# Tuning a minibinder against a HicB family protein

The target is a HicB family protein from Methylobacterium.

Target sequence: MRVRDYHVEVDRAPPEEGGYLIATVPDLPGCTSDGDDWASVEANVADAIDTWIAAARRLGRPVPPPAAIVEKRA

Starting binder: SREFLRAIREKAGELEGFKDRVDNEEYKQILRVVKRIAFEPLTEQQLETLIPELAVATRALERVVEATGDEKLAAILKIAQEAVDITLAELEQ

Computed backbone of the complex, before any changes:
Amino acid sequence: MRVRDYHVEVDRAPPEEGGYLIATVPDLPGCTSDGDDWASVEANVADAIDTWIAAARRLGRPVPPPAAIVEKRA
Amino acid sequence: SREFLRAIREKAGELEGFKDRVDNEEYKQILRVVKRIAFEPLTEQQLETLIPELAVATRALERVVEATGDEKLAAILKIAQEAVDITLAELEQ
């Protein structure tokens, strides 16, 4: 998955824990989110990325750029 | 600073008060990060890496509160937002 140009890794919790999706943004340490389905997790991680960037900018720190685009030949 | 540590430790204590009354993953993440900020000997660089993490977890809790209307989580959310502001103010000096 790619959101806000960032690569997003999505994993699924076990069914006994609800089977929710967990999104992690490797280029933004601590930027994680979850959701009940792909649409929810995509929206939630977009919001998490925006929040992460806003916090970094308030500190006057550079925002890590997205990793090289990975959308390759299908 | 001493004023920062007093303030953030107060927030950690307020969050700790919900420990046996709330079973929520966003709350647990927030509590863990705030306690690290309040009680661990962190460098300024380490503190700066925790703030975006705390902000993201706090925003995630906000979404849960909006969806559920849970009053305990809403109280936790307010405390978490204050912790973010306190820590950002310390780093902006």
């Amino acid at each position: 998955m790619r959101v806000r140009d960032y690569h997003v890794e999505v994993d699924r919790a076990p069914p006994e824990e609800g089977g929710y999706l967990i999104a992690t943004v490797p280029d933004l340490p601590g930027c994680t989110s979850d959701g009940d389905d792909w649409a929810s997790v995509e929206a939630n991680v977009a919001d998490a990325i925006d929040t992460w960037i806003a916090a970094a900018r308030r500190l006057g720190r550079p925002v890590p750029p997205p990793a090289a685009i990975v959308e390759k030949r299908a | 600073s001493r004023e920062f540590l007093r303030a953030i430790r107060e927030k950690a204590g307020e969050l700790e008060g919900f420990k046996d009354r709330v079973d929520n993953e966003e709350y647990k993440q927030i509590l863990r990060v705030v306690k690290r900020i309040a009680f661990e000997p962190l460098t300024e660089q380490q503190l700066e890496t925790l703030i975006p993490e705390l902000a993201v977890a706090t925003r995630a809790l906000e979404r849960v509160v909006e969806a559920t209307g849970d009053e305990k989580l809403a109280a936790i959310l307010k405390i978490a937002q204050e912790a973010v502001d306190i820590t950002l103010a310390e780093l902006e000096q």

All structures here are computer models, and the binding outcomes are predicted from them rather than measured.

## 1. Arg59Asn and Arg63Leu

Do Arg59Asn and Arg63Leu together make this a weaker binder?

Yes, it is predicted to be weaker. Both arginines, on the binder's third helix, form salt bridges with target Asp47, and Arg63 also hydrogen-bonds to target Asn44. The variant cannot be placed reliably. Losing the charge pairs may be responsible, though neither substitution is tested alone. The starting design remains the current lead.

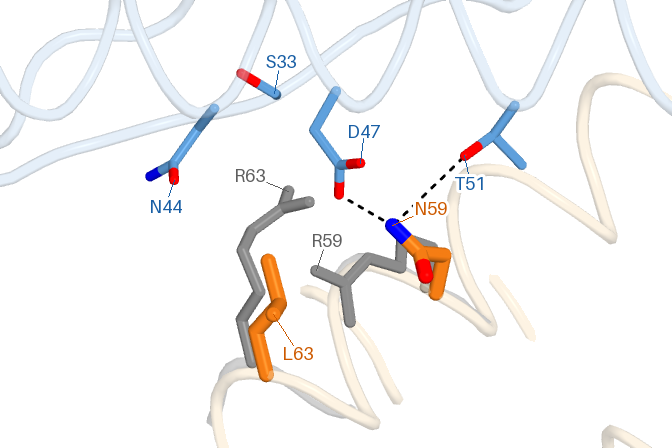
Arg59Asn and Arg63Leu, with old side chains gray, new ones orange, and target residues, including Asn44 and Asp47, blue. The close-ups each come from a single predicted structure, whose polar contacts are dashed; the discussion ignores those that don't recur across predictions.

## 2. Val56Trp

In which direction does Val56Trp shift affinity?

Downward; predicted affinity drops. Binder Val56, on the third helix, nestles against target Ala48, Thr51 and Trp52. Tryptophan gives no dependable bound arrangement, perhaps because its double ring is too large. Valine stays.

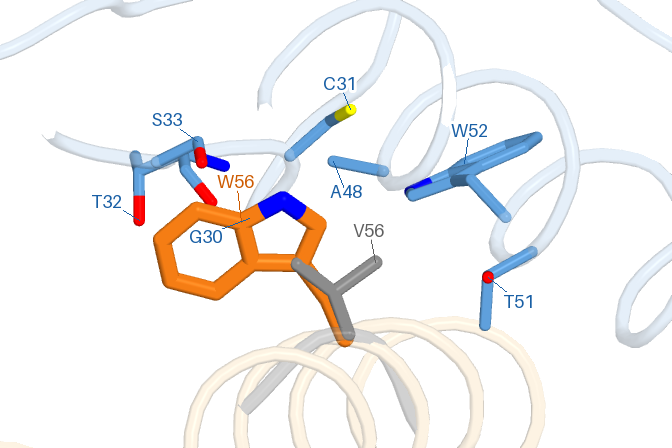
Val56Trp laid onto the earlier design's pose, near target Ala48, Thr51 and Trp52.

## 3. Pro52Leu

Does Pro52Leu give better affinity than the current lead has?

Yes, better predicted affinity. Leucine keeps this third-helix position's contacts with target Trp52 and Ala55 and also reaches Ala56. It probably covers the nonpolar patch more fully, and generally suits a helix better than proline. Elsewhere, binder Arg59 gains contact with target Thr51, while binder Ile51 loosens from target Leu59. Leu52 is carried forward.

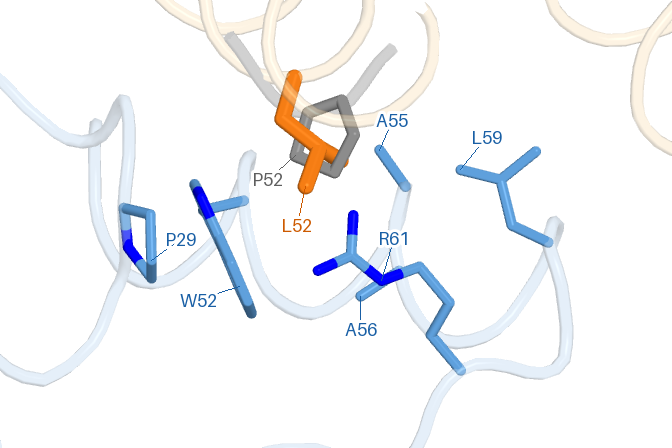
Pro52Leu beside target Trp52, Ala55 and Ala56.

## 4. Glu48Arg

What does Glu48Arg do to the strength of the complex?

It weakens the modelled complex. Glu48, early in the binder's third helix, forms a salt bridge with target Arg61. Arginine keeps contact and adds a backbone hydrogen bond, but brings two positive charges together, which probably costs more. Glutamate stays.

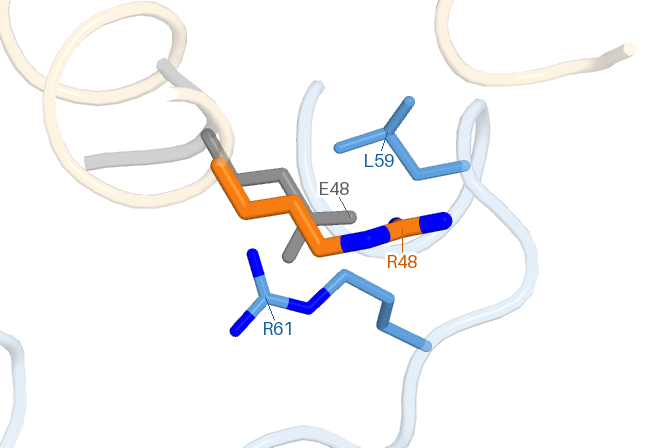
Glu48Arg beside target Leu59 and Arg61.

## 5. Glu25Arg

If you tried Glu25Arg, what would you anticipate for binding?

An improvement is predicted. Glu25, on the binder's second helix, has no steady partner. Arginine lies against target Tyr20 and Asp34 and forms salt bridges with Asp34 and Asp36, so positive charge seems to suit this acidic patch. The variant becomes the current lead.

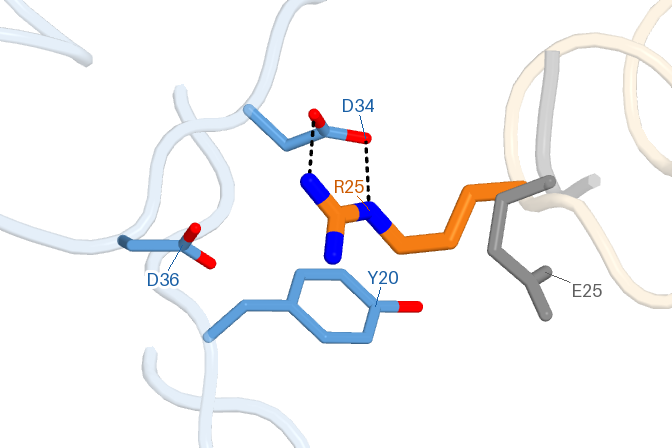
Glu25Arg with target Tyr20, Asp34 and Asp36.

## 6. Val56Phe

Gain, loss or no change from Val56Phe?

A large predicted loss. Valine fits against target Ala48, Thr51 and Trp52, whereas the phenylalanine variant has no trustworthy placement. Crowding by the rigid ring is plausible, though no contacts confirm it. The current lead stands.

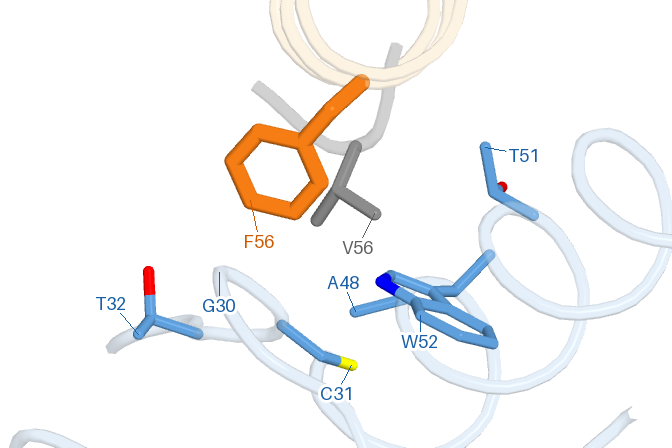
Val56Phe near target Ala48, Thr51 and Trp52.

## 7. Val56Met

Might Val56Met make this a weaker binder?

Yes, much weaker in the prediction. Methionine can flex, yet the model again finds no convincing complex. Flexibility apparently cannot offset extra length where valine meets target Ala48, Thr51 and Trp52. Valine is retained.

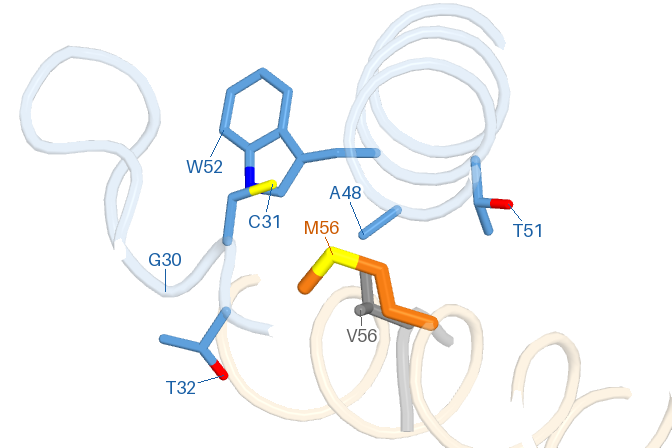
Val56Met near target Ala48, Thr51 and Trp52.

## 8. Glu48Tyr

Which way does Glu48Tyr move affinity?

Neither way; predicted affinity is about unchanged. In the current lead's model, binder Glu48 only grazes target Arg61. Tyrosine rests against target Leu59 and Arg61, but the added contact brings no evident benefit, and it is not adopted.

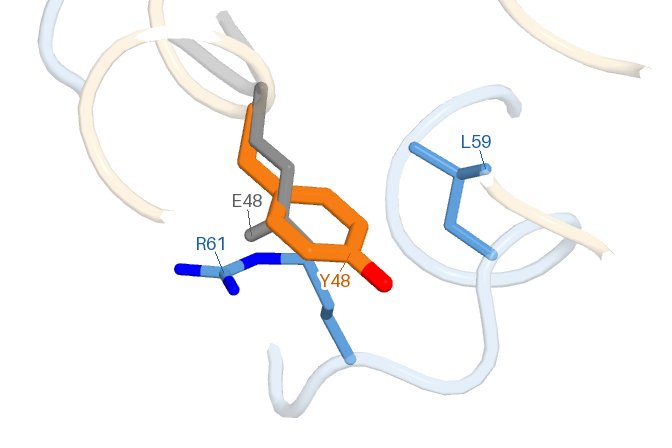
Glu48Tyr beside target Leu59 and Arg61.

## 9. Ile51Phe

Does Ile51Phe improve on the current lead's affinity?

Yes, computed affinity is better. Ile51, on the binder's third helix, just brushes target Leu59, while phenylalanine presses against both Ala55 and Leu59. The broader nonpolar contact appears to outweigh two losses: binder Arg59's packing against target Asp47, and binder Glu92's salt bridge with target Arg58. Phe51 is kept.

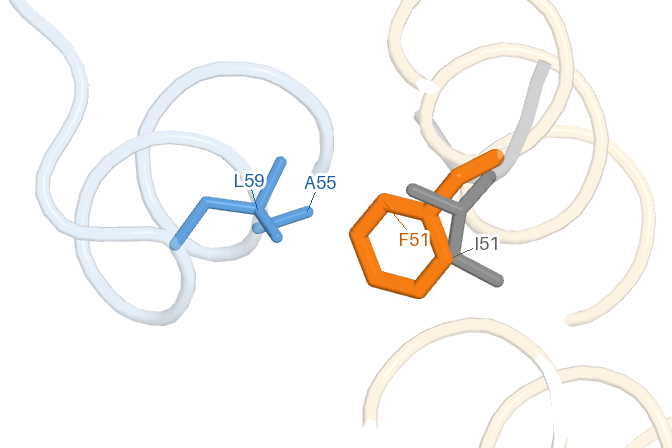
Ile51Phe with target Ala55 and Leu59.

## 10. Glu53Asn and Glu92Leu

What do Glu53Asn and Glu92Leu do to the strength of the complex?

They are predicted to strengthen it. On the binder's third helix, Glu53 simply touches target Gly30; asparagine adds hydrogen bonds to that residue's backbone and to target Thr32. On the fourth helix, Leu92 trades glutamate's marginal contact with target Arg58 for packing against Leu59. Target Arg58 gains a salt bridge with binder Asp85 and contact with binder Leu88. Either substitution could explain the benefit, and both are carried forward.

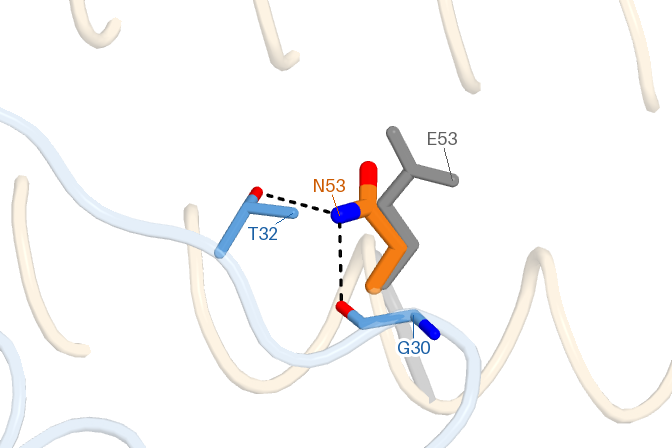
Glu53Asn with target Gly30 and Thr32.

## 11. Asn53Tyr

What would you expect for binding if you tried Asn53Tyr?

A predicted decline. Tyrosine touches target Gly30 and Thr32 but makes neither of asparagine's hydrogen bonds, suggesting that a short polar group fits better than a ring. A new hydrogen bond between binder Gln29 and target Asp34 apparently does not compensate. Asparagine stays.

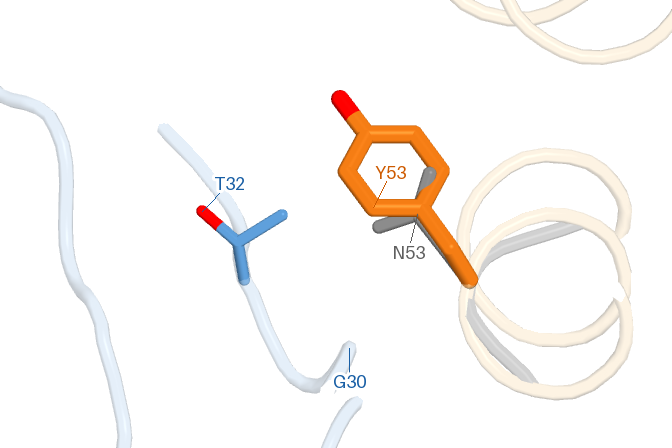
Asn53Tyr with target Gly30 and Thr32.

## 12. Arg25Tyr

Gain, loss or no change from Arg25Tyr?

A computed loss. Tyrosine still lies against target Tyr20 and Asp34, but the salt bridges to Asp34 and Asp36 vanish, pointing to charge as arginine's advantage. Binder Asn53 also loses its hydrogen bond to target Thr32, and binder Asp85 its bridge to target Arg58. Arginine stays.

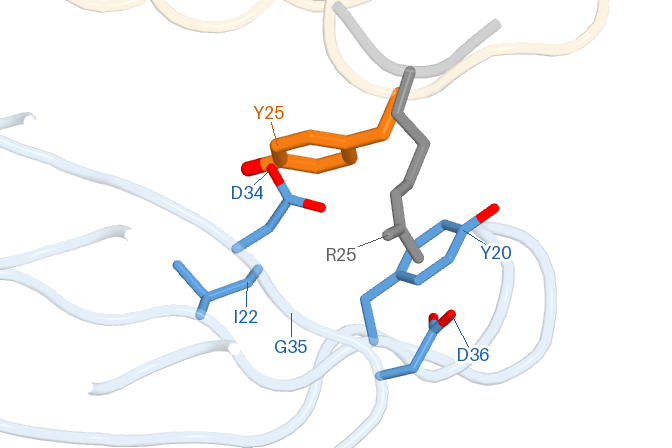
Arg25Tyr with target Tyr20, Asp34 and Asp36.

## 13. Arg25Gly and Leu52Phe

Is the binder weaker with Arg25Gly and Leu52Phe?

Yes, it is expected to be weaker. Glycine gives up arginine's hold on target Tyr20, Asp34 and Asp36. Phenylalanine keeps leucine's contacts with target Trp52, Ala55 and Ala56 and adds Leu59. The missing salt bridges are a plausible cause, but this variant cannot separate the substitutions. Neither is kept.

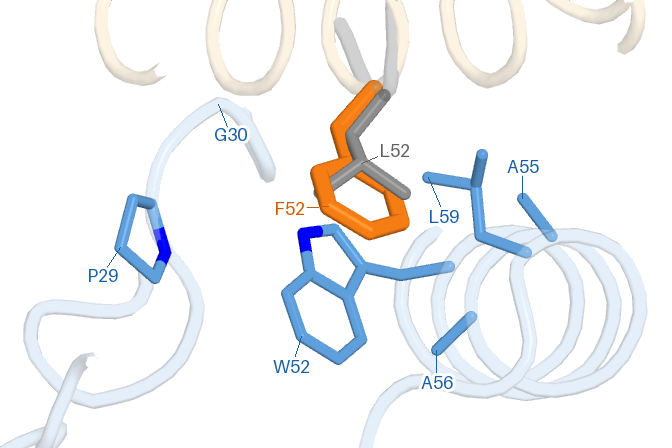
Leu52Phe beside target Trp52, Ala55, Ala56 and Leu59.

## 14. Glu48Asp

In which direction does Glu48Asp shift affinity?

Neither; modelled affinity stays about level. The shorter aspartate preserves the salt bridge that glutamate now makes with target Arg61, but loses its packing against Leu59 and Arg61. Binder Phe51 and Asp85 also lose their respective links to target Ala55 and Arg58, at little apparent cost. The current lead is unchanged.

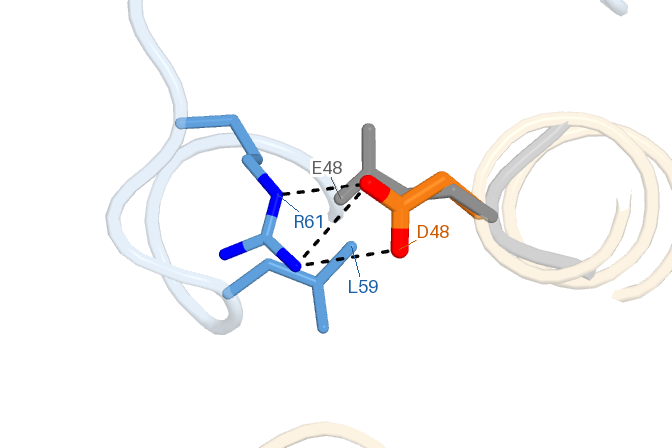
Glu48Asp beside target Leu59 and Arg61.

## 15. Asn53His and Val56Ile

Do Asn53His and Val56Ile give better affinity than the current lead has?

No, far poorer predicted affinity. Histidine scarcely meets target Gly30 and Thr32, forfeiting both hydrogen bonds. Isoleucine keeps valine's contacts and adds target Cys31, but binder Leu52 and Arg59 lose touch with target Ala56 and Thr51, respectively. Lost bonds and extra bulk may both contribute. Neither substitution is kept.

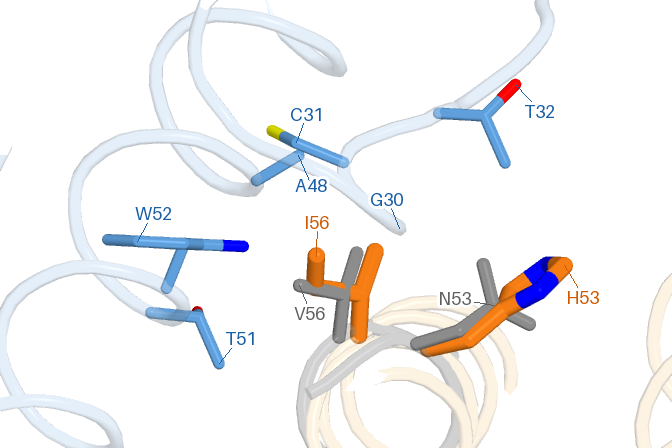
Asn53His and Val56Ile with target Gly30, Cys31, Thr32, Ala48, Thr51 and Trp52.

## 16. Phe51Tyr and Arg63Asn

How do Phe51Tyr and Arg63Asn affect the strength of the complex?

Nothing notable is predicted. Tyrosine retains the ring's contacts with target Ala55 and Leu59 and adds a hydrogen bond to the Ala55 backbone. Asparagine replaces arginine's salt bridge to target Asp47 with a hydrogen bond. The effects may cancel, or both may be small. The current lead stands.

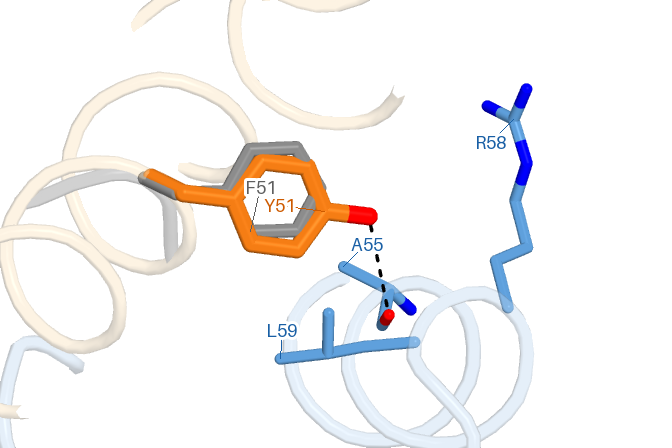
Phe51Tyr with target Ala55, Arg58 and Leu59.

## 17. Glu48Leu and Leu52Phe

If you combined Glu48Leu and Leu52Phe, what would you anticipate?

Essentially no change in predicted binding. Binder Leu48 touches target Arg61 but lacks glutamate's salt bridge and its contact with target Leu59, which binder Phe52 now reaches. Phenylalanine seems tolerable here, hinting that Arg25Gly drives the loss in variant 13. Neither substitution is adopted.

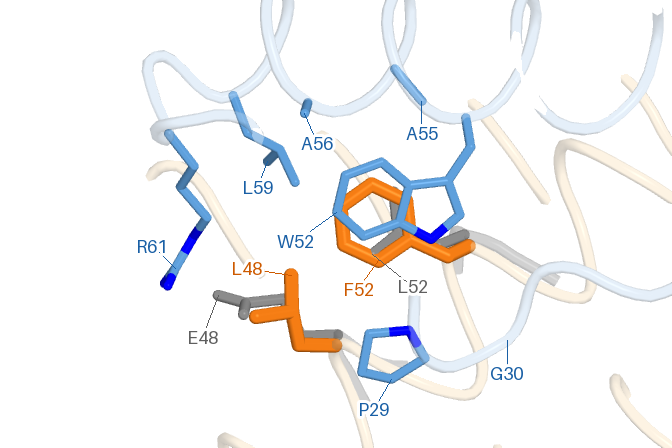
Glu48Leu and Leu52Phe beside target Trp52, Ala55, Ala56, Leu59 and Arg61.

## 18. Val56Leu

Gain, loss or no change from Val56Leu?

A large loss in computed affinity. Leucine touches target Ala48 and Thr51 but misses Trp52. Binder Glu48, Thr49 and Leu52 also lose packing against target Arg61, Pro29 and Trp52, respectively. One extra carbon and different branching seem enough to unsettle the helix's fit. Valine stays.

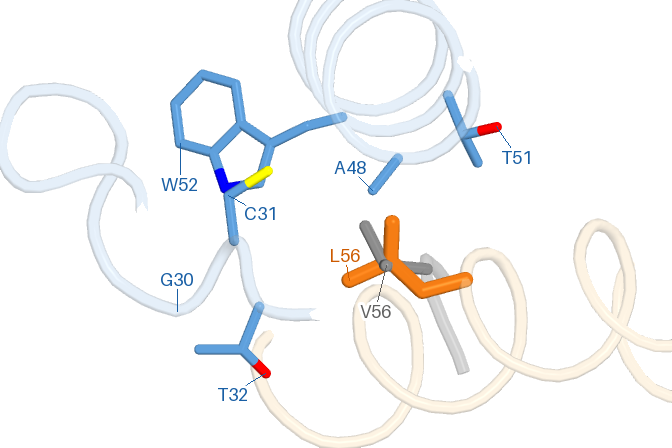
Val56Leu near target Ala48, Thr51 and Trp52.

## The final design

Variant 10 is the best overall. It carries Glu25Arg, Ile51Phe, Pro52Leu, Glu53Asn and Glu92Leu, and is predicted to bind far better than the starting design.

Final binder: SREFLRAIREKAGELEGFKDRVDNREYKQILRVVKRIAFEPLTEQQLETLFLNLAVATRALERVVEATGDEKLAAILKIAQEAVDITLAELLQ

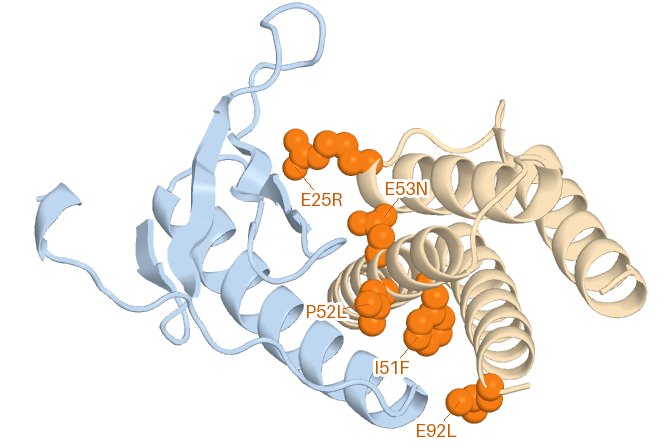
The final complex, with the target pale blue, the binder pale orange, and side chains that differ from the start as orange spheres.

## What does this target want from a binder?

The predictions favor an interface centered on the binder's third helix. Valine at 56 fits against target Ala48, Thr51 and Trp52, while sizeable nonpolar side chains at 51 and 52 cover target Trp52, Ala55, Ala56 and Leu59. Fourth-helix leucines at 88, 91 and 92 also gather around target Leu59.

Around this core, they favor matched polar groups: arginine at binder position 25 for target Asp34 and Asp36, asparagine at 53 for target Gly30 and Thr32, and arginines at 59 and 63 for target Asp47. Binder position 48 accepts acidic or neutral side chains.

They argue against anything larger than valine at binder position 56, arginine at 48, proline at 52, a ring at 53, losing the positive charge at 25, and removing the arginines at 59 and 63 together.